Student: The target is a DUF779 domain-containing protein.

Target sequence: MAIQRVVASDAALNLINDLKLRHGELIFHQSGGCCDGSAPMCFAAGEFMLGDADILLGEIGNVPFYMSKSQYEYWKHTQLIIDAIPGNGGMFSLERPSGLRFITRSRLFTDEELSDL

Starting minibinder: GNEEVLAAYQKAHRNKDVDALAAIFQSQLRRVRDPSVSLKEAEATYKLLTKMLREAIATTEDPSNRHDYKVRLQFAERVFEAKKKQ

Co-folded model of the target and the binder:
Amino acid sequence: MAIQRVVASDAALNLINDLKLRHGELIFHQSGGCCDGSAPMCFAAGEFMLGDADILLGEIGNVPFYMSKSQYEYWKHTQLIIDAIPGNGGMFSLERPSGLRFITRSRLFTDEELSDL
Amino acid sequence: GNEEVLAAYQKAHRNKDVDALAAIFQSQLRRVRDPSVSLKEAEATYKLLTKMLREAIATTEDPSNRHDYKVRLQFAERVFEAKKKQ
């Protein structure tokens, strides 16, 4: 069974579905340095441009989730669990008007899971 | 034009109106990316956009906003590099 590097909570999936209805095709991207804070950001597909440093980590709610190389080095031993909680989303992130924000929760992969990656 | 964009930016910046700033930055980035906009016009738009973003980065006291502006500046650079290759 293939382990997924990124998954979403029910709350995040509900928000993703709402954003798809409002905006069409979406893309997630998580970027930033280790000390400046990082959060997943949700864009309409045409509002984001991939660069050479972007890695496709997986899909959540049938939306591709990309991560910068620097973030991948930080997170590569953990499963990302994307959740949605009350709060203000990032300035350019589509969920900001909803009063909800995407956040990244995580857990360490087990040794067996890491060997299967 | 650029004079009208700068005036709108200065108003939003003065008022600390983050949502207005975001809208300005997004509209200008769309213009840089727009295939109907010439490279010369896209470059002028890009130079003003990055100047405004660098000022927002330098002056904001909110670390979360500063992060978002820095990410947007990186995206603007990618968009303009792609434009030059068209």
């Amino acid at each position: 069974m293939a382990i997924q590097r990124v998954v979403a909570s029910d709350a995040a999936l509900n928000l993703i579905n709402d954003l798809k209805l409002r905006h069409g095709e979406l893309i997630f991207h998580q970027s930033g340095g280790c000390c400046d804070g990082s959060a997943p950001m949700c864009f309409a597909a045409g509002e984001f441009m991939l660069g050479d440093a972007d890695i496709l980590l997986g899909e959540i709610g049938n939306v591709p989730f990309y991560m910068s190389k620097s973030q991948y080095e930080y997170w590569k031993h953990t499963q990302l669990i994307i959740d949605a909680i009350p709060g203000n989303g990032g300035m350019f992130s589509l969920e900001r008007p909803s009063g909800l924000r995407f956040i990244t929760r995580s857990r360490l992969f087990t040794d067996e899971e890491l060997s299967d990656l | 034009g650029n004079e009208e964009v700068l005036a709108a930016y200065q108003k939003a910046h003065r008022n600390k109106d983050v949502d207005a700033l975001a809208a300005i930055f997004q509209s200008q980035l769309r213009r840089v990316r727009d295939p109907s906009v010439s490279l010369k016009e896209a470059e002028a738009t890009y130079k003003l956009l990055t100047k405004m973003l660098r000022e927002a980065i330098a002056t904001t006291e909110d670390p979360s906003n500063r992060h978002d502006y820095k990410v947007r500046l990186q995206f603007a650079e990618r968009v303009f590099e792609a434009k030059k290759k068209q």

Tutor: All structures and binding effects here are computed predictions, presumably reasonable guesses but not measurements.

Student: What does the binder mutation R78->K do? In helix 4, R78 touches target G51, hydrogen-bonds to the M49 backbone and forms a salt bridge with D54.

Tutor: Predicted affinity falls, and no reliable pose emerges. Lysine keeps the charge but probably cannot bridge several partners as arginine's broad tip does.

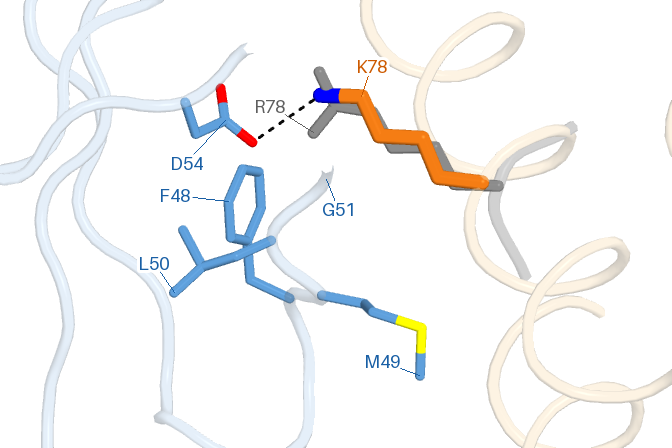
R78->K near target M49 and D54, with the old side chain gray, the new one orange and target residues blue. Only one of the repeated predictions is pictured each time, with dashes for its possible hydrogen bonds; only those that persist from model to model count as bonds in the text.

Student: And R78->E with R33->M? R33, in helix 2, hydrogen-bonds to the target's G46 backbone.

Tutor: The modelled interaction gets much weaker, leaving the pose uncertain. Glutamate may repel target D54, though either mutation could be responsible.

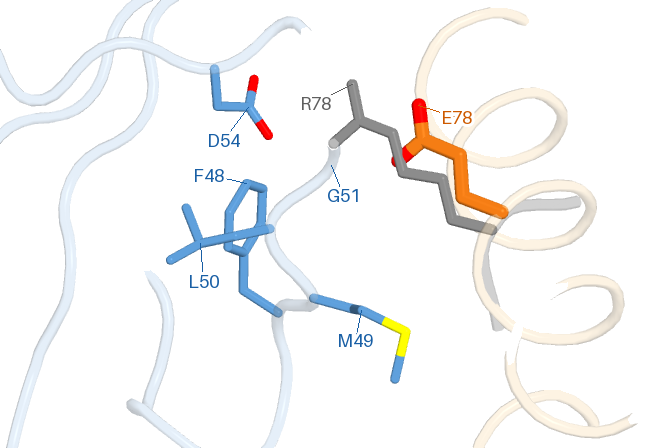
R78->E, overlaid on the parent's pose, near target M49 and D54.

Student: What about D68->K? This helix 4 aspartate touches target M91 and F92 and hydrogen-bonds to the M91 backbone.

Tutor: Predicted affinity falls sharply, with no dependable pose. Lysine cannot accept a backbone hydrogen bond, which may be why.

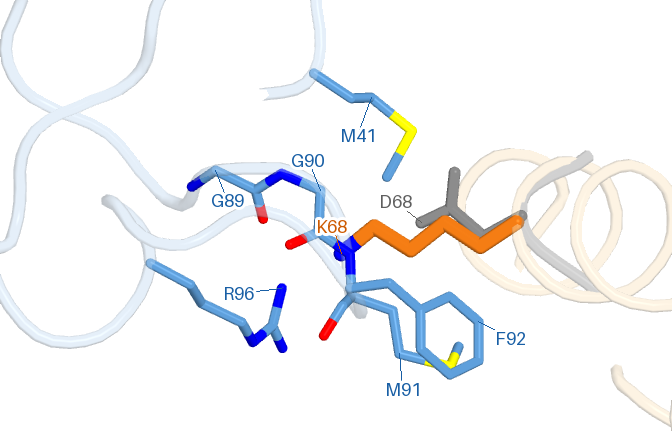
D68->K, overlaid on the parent's pose, near target M91 and F92.

Student: R30 in helix 2 forms a salt bridge with target E47. What happens with R30->G?

Tutor: The modelled interaction weakens, and the binder's placement becomes unclear. Glycine removes the charge and may also loosen the helix.

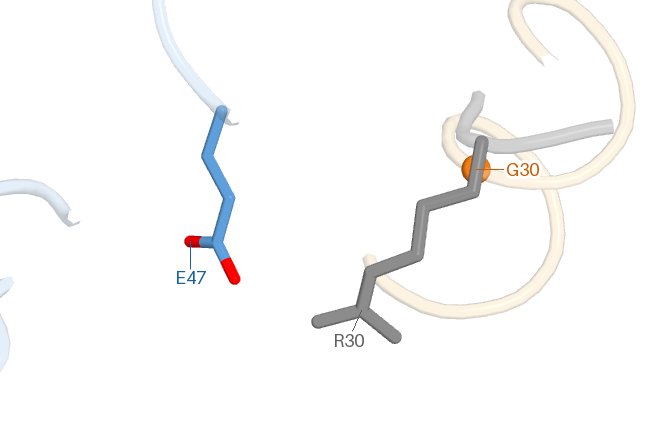
R30->G beside target E47.

Student: F75 in helix 4 rests against target F43 and F48. How does F75->Y fare?

Tutor: Predicted affinity rises, so this variant becomes the parent for further mutations. Y75 touches target F48 and M49 and hydrogen-bonds to the M49 backbone, suggesting that the hydroxyl anchors the ring. Binder H67 and V71 also gain contacts with target S31.

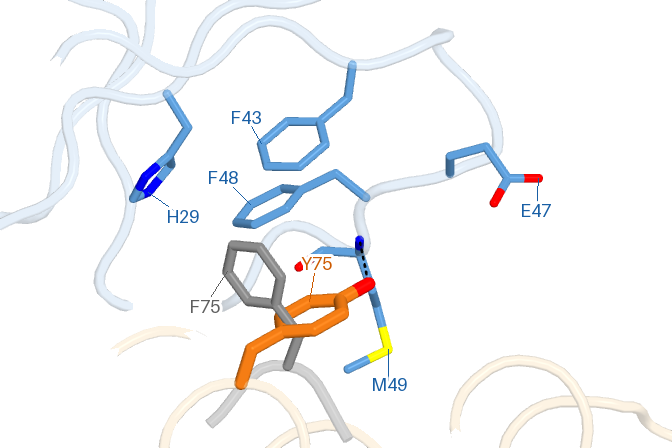
F75->Y among target F43, F48 and M49.

Student: And R72->V, where the helix 4 arginine lies against target F92?

Tutor: That weakens the modelled interaction. Valine touches target M91 and F92, but the pose shifts, and binder V18, A22 and F25 lose contacts with that pair. Those losses may outweigh new contacts from binder L29 and R33.

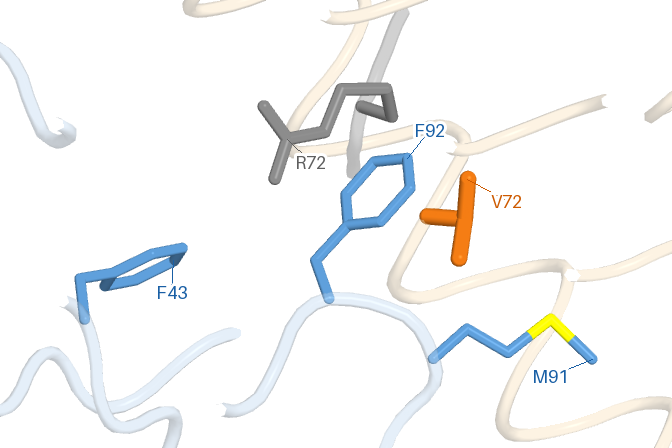
R72->V near target M91 and F92.

Student: Suppose R72->F comes with A22->W? A22, in helix 2, touches target M91 and F92.

Tutor: Predicted affinity falls steeply, and no pose is trustworthy. The two rings may crowd this loop, but their effects cannot be separated.

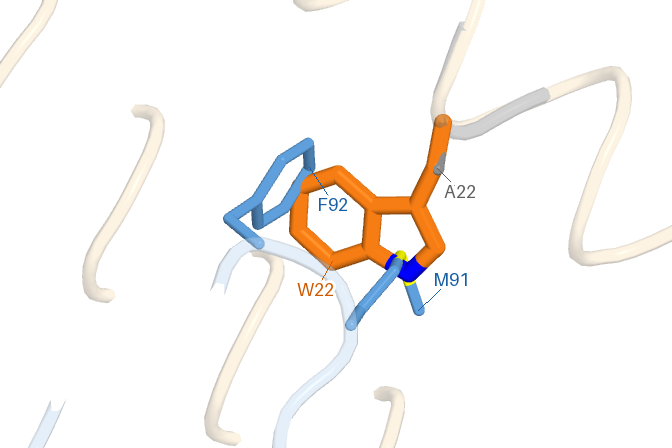
A22->W, overlaid on the parent's pose, near target M91 and F92.

Student: What of Y69->R with Y75->H? Y69 touches target M91, while Y75 meets target F48 and M49.

Tutor: The modelled interaction is far weaker, without a clear pose. Replacing either tyrosine with a more polar residue plausibly costs hydrophobic packing.

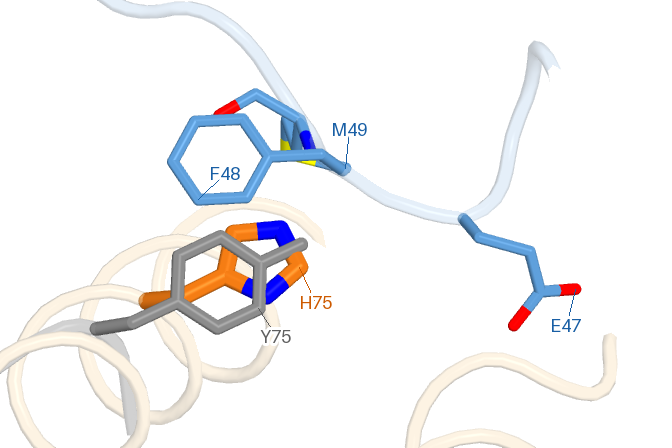
Y75->H near target F48 and M49.

Student: V71 in helix 4 touches target S31. What does V71->Q do?

Tutor: It raises predicted affinity and is carried forward. Glutamine touches target S31 and G32 and hydrogen-bonds to the G32 backbone. A longer polar side chain seems to suit this glycine-rich loop, although binder K70 loses its salt bridge with target D36.

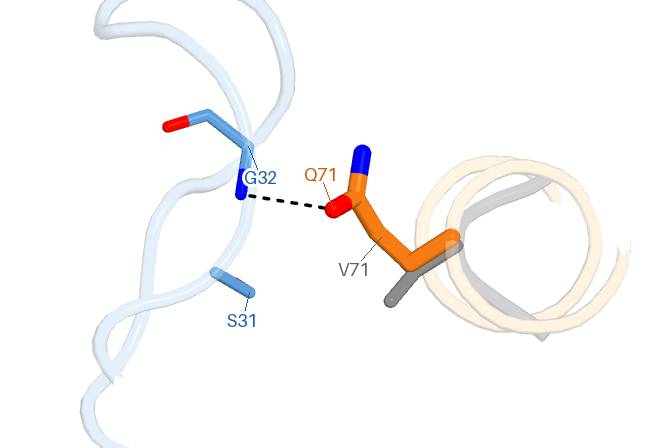
V71->Q beside target S31 and G32.

Student: And Q26->R with Y75->R? Q26, in helix 2, touches target F92, and Y75 still bonds to the target's M49 backbone.

Tutor: There is a large fall in predicted affinity. R26 pairs with target E47 and bonds to the F92 backbone, and R75 touches target F43 and F48. However, binder positions 75 and 78 both lose their bonds to target M49, which may matter more.

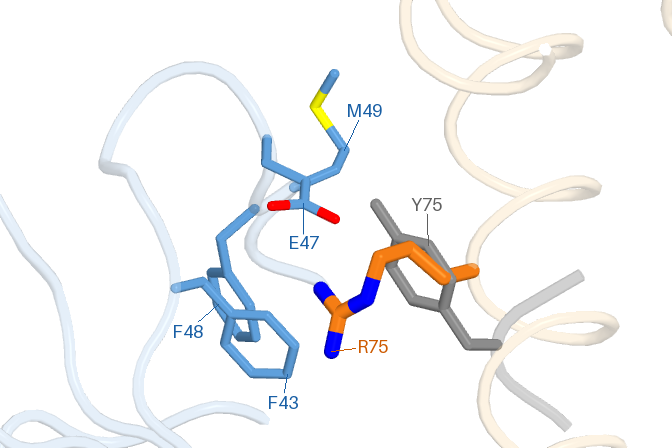
Y75->R among target F43, F48 and M49.

Student: F25 in helix 2 also leans on target F92. What about F25->L?

Tutor: Predicted affinity is about the same, and the parent keeps F25. Leucine still touches target F92, so a nonaromatic hydrophobic residue apparently suffices.

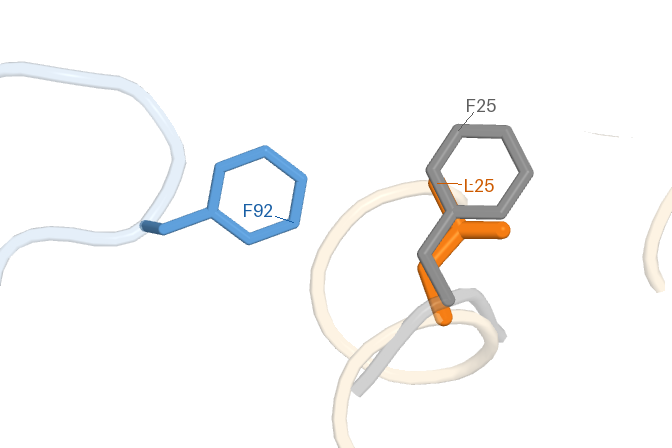
F25->L beside target F92.

Student: How about R78->M with V79->R? Both original residues touch target M49, and R78 pairs with target D54.

Tutor: The modelled interaction weakens greatly. Both replacements still touch M49, but position 78 loses its salt bridge and backbone bond, and binder Q71 loses its bond to target G32. Packing probably cannot replace these polar links, though neither mutation is isolated.

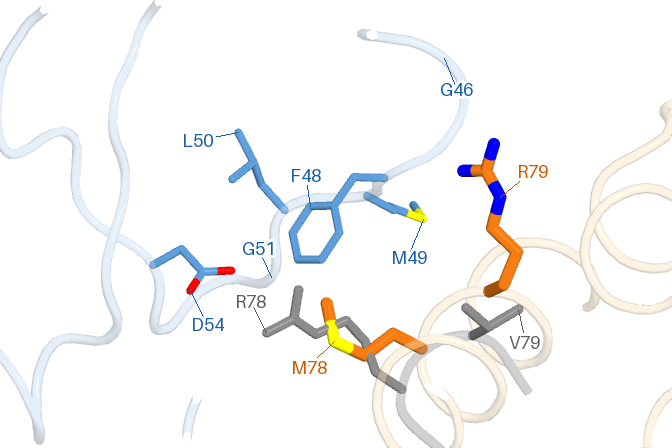
R78->M and V79->R near target M49, L50 and D54.

Student: What if Q71->S accompanies Y75->F? The parent's residues bond to the backbones of target G32 and M49, respectively.

Tutor: Predicted affinity falls a long way. Serine makes no steady contact, probably being too short, while phenylalanine keeps the packing without the hydrogen bond. This fits the earlier single mutations at both positions.

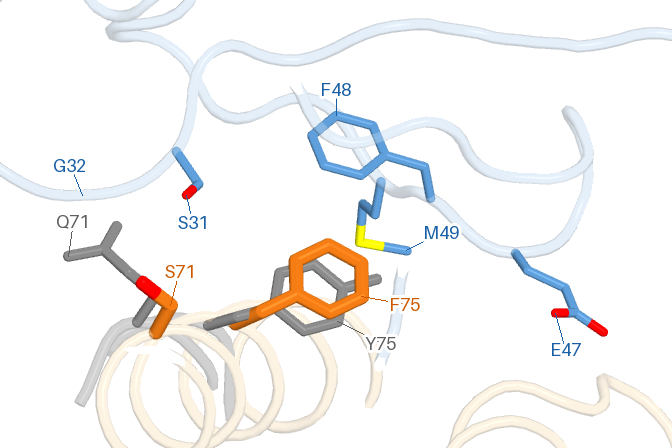
Q71->S and Y75->F near target S31, G32, F48 and M49.

Student: And D68->N, at the aspartate that bonds to the target's M91 backbone?

Tutor: The modelled interaction becomes much weaker, with no settled pose. Asparagine is similar in size but neutral, so together with the lysine variant, this suggests that the negative charge matters.

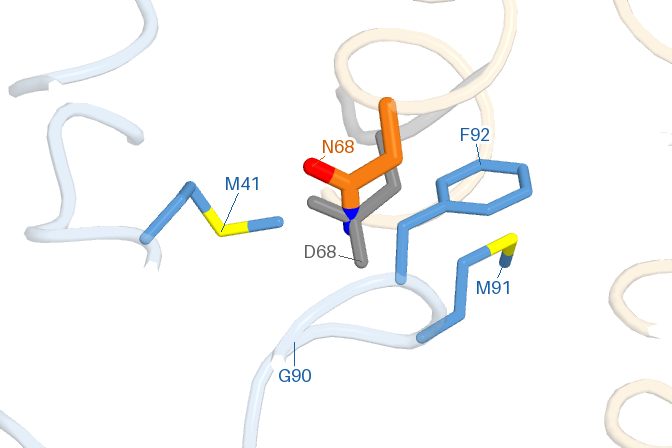
D68->N near target G90, M91 and F92.

Student: What about V18->L with R72->D? V18, in helix 2, touches target M91, and R72 now touches target F43 and F92.

Tutor: Predicted affinity rises, and both enter the parent. The pose shifts: D72 lies against target G90, M91 and F92 and bonds to the M91 backbone, while the L18 backbone bonds to target R96. Binder Q26 also gains a bond to target M91, and binder R30 loses its salt bridge. Aspartate may suit the loop's backbone as valine and phenylalanine cannot, but the credit belongs to the pair.

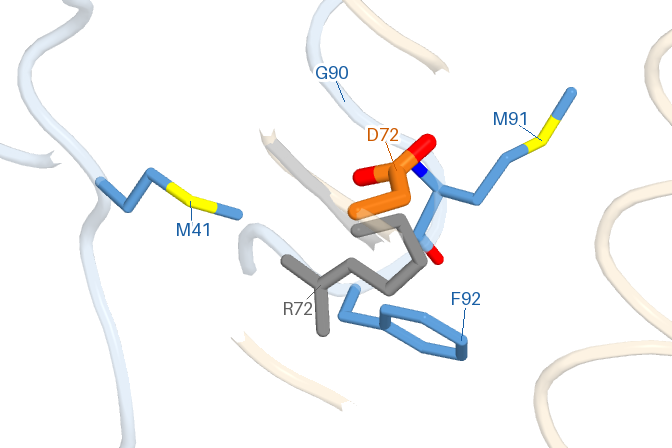
R72->D near target G90, M91 and F92, with the old binder overlaid on the new pose.

Student: With Q26 bonding to the target's M91 backbone and touching F92, what does Q26->Y do?

Tutor: It makes the modelled interaction far weaker. Tyrosine only grazes target F92 and loses the hydrogen bond, probably because its rigid ring cannot reach where glutamine does.

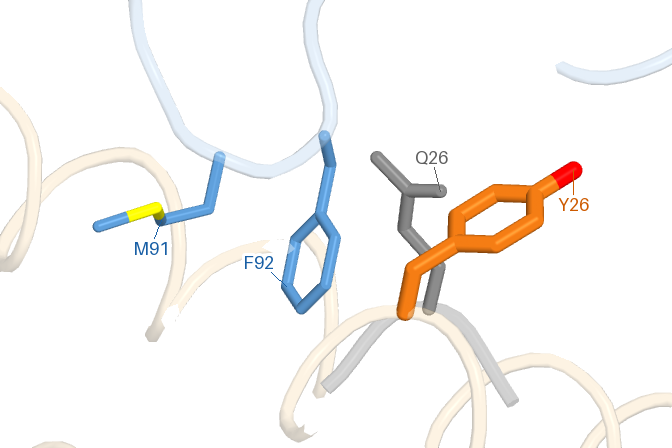
Q26->Y near target M91 and F92.

Student: And Y69->W with V79->E? Y69 touches target M91, while V79 now has no consistent partner.

Tutor: The modelled interaction gets stronger, making this the parent. W69 still touches target M91, and E79 makes no steady contact. Binder S64 gains contact with target R101, Q71 with target S38, and D72 with the target's F92 backbone, while some other contacts disappear. The larger ring may reseat the helix, but the contacts do not reveal which mutation helps.

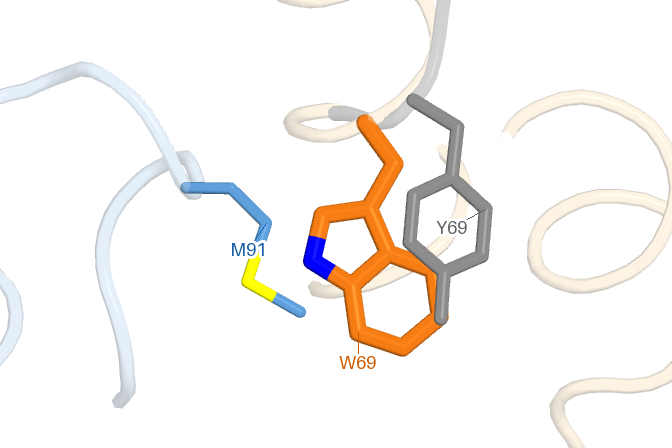
Y69->W beside target M91.

Student: What of R33->K with Q74->E? R33 just brushes target E47, and Q74, in helix 4, bonds to the target's G32 backbone.

Tutor: Predicted affinity falls, although K33 forms a salt bridge with target E47 and E74 keeps the backbone bond. Binder Q71 and Y75 lose bonds to the backbones of target D36 and H29. Repulsion between E74 and target D36 is one possible cause.

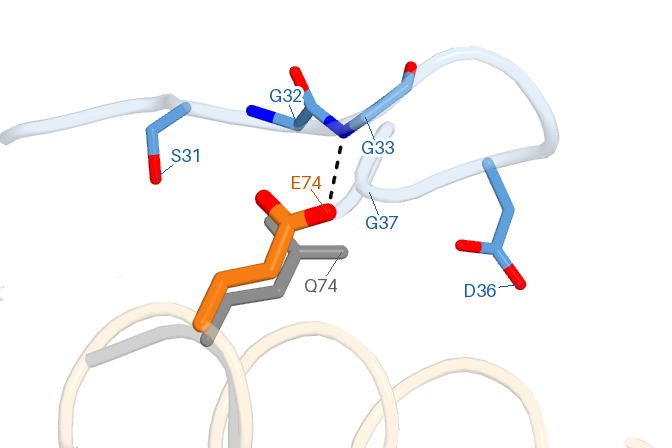
Q74->E near target G32 and D36.

Student: S64 in helix 4 touches target R101. What happens with S64->T?

Tutor: The modelled interaction is essentially unchanged, so serine stays. Threonine makes the same contact, and its extra methyl seems to add little.

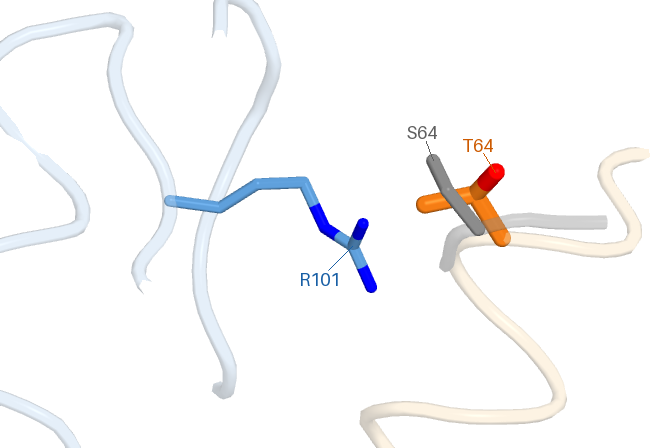
S64->T beside target R101.

Student: Which design comes out best overall?

Tutor: The one carrying V18->L, Y69->W, V71->Q, R72->D, F75->Y and V79->E, whose predicted affinity is far above the starting design's.

Final sequence: GNEEVLAAYQKAHRNKDLDALAAIFQSQLRRVRDPSVSLKEAEATYKLLTKMLREAIATTEDPSNRHDWKQDLQYAEREFEAKKKQ

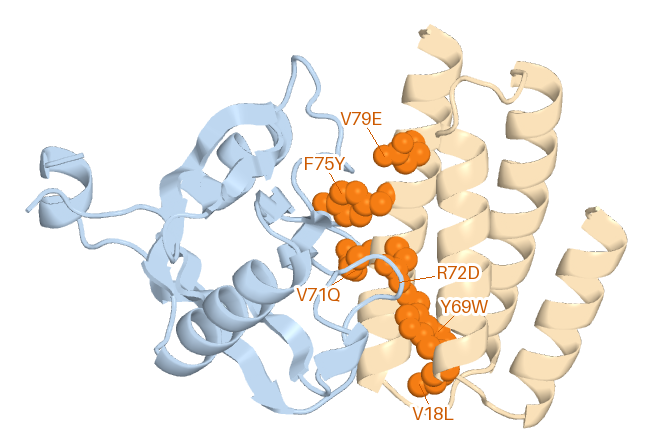
The final complex, with the target pale blue, the binder pale orange and side chains that differ from the start as orange spheres.

Student: So what does this target want from a binder?

Tutor: The predictions favor hydrogen bonds to its loop backbones, supported by hydrophobic packing. On binder helix 4, that means tyrosine at 75, which ends up against target M41, F43 and F48 while bonding to H29 and S31. It also means glutamine at 71 for the target's S31 loop, and arginine at 78 for target M49 and D54.

Around target M91 and F92, they favor hydrophobic binder residues at 25 and 69, glutamine at 26 and, in combination with L18, aspartate at 72. They also favor aspartate at 68, which finally pairs with target R101.

They argue against removing the charge at 68, replacing arginine at 78, adding a bulky ring at 26, or giving up the backbone bonds at 71 and 75. Even a conservative swap can lower predicted affinity, and a new salt bridge elsewhere does not ensure a gain.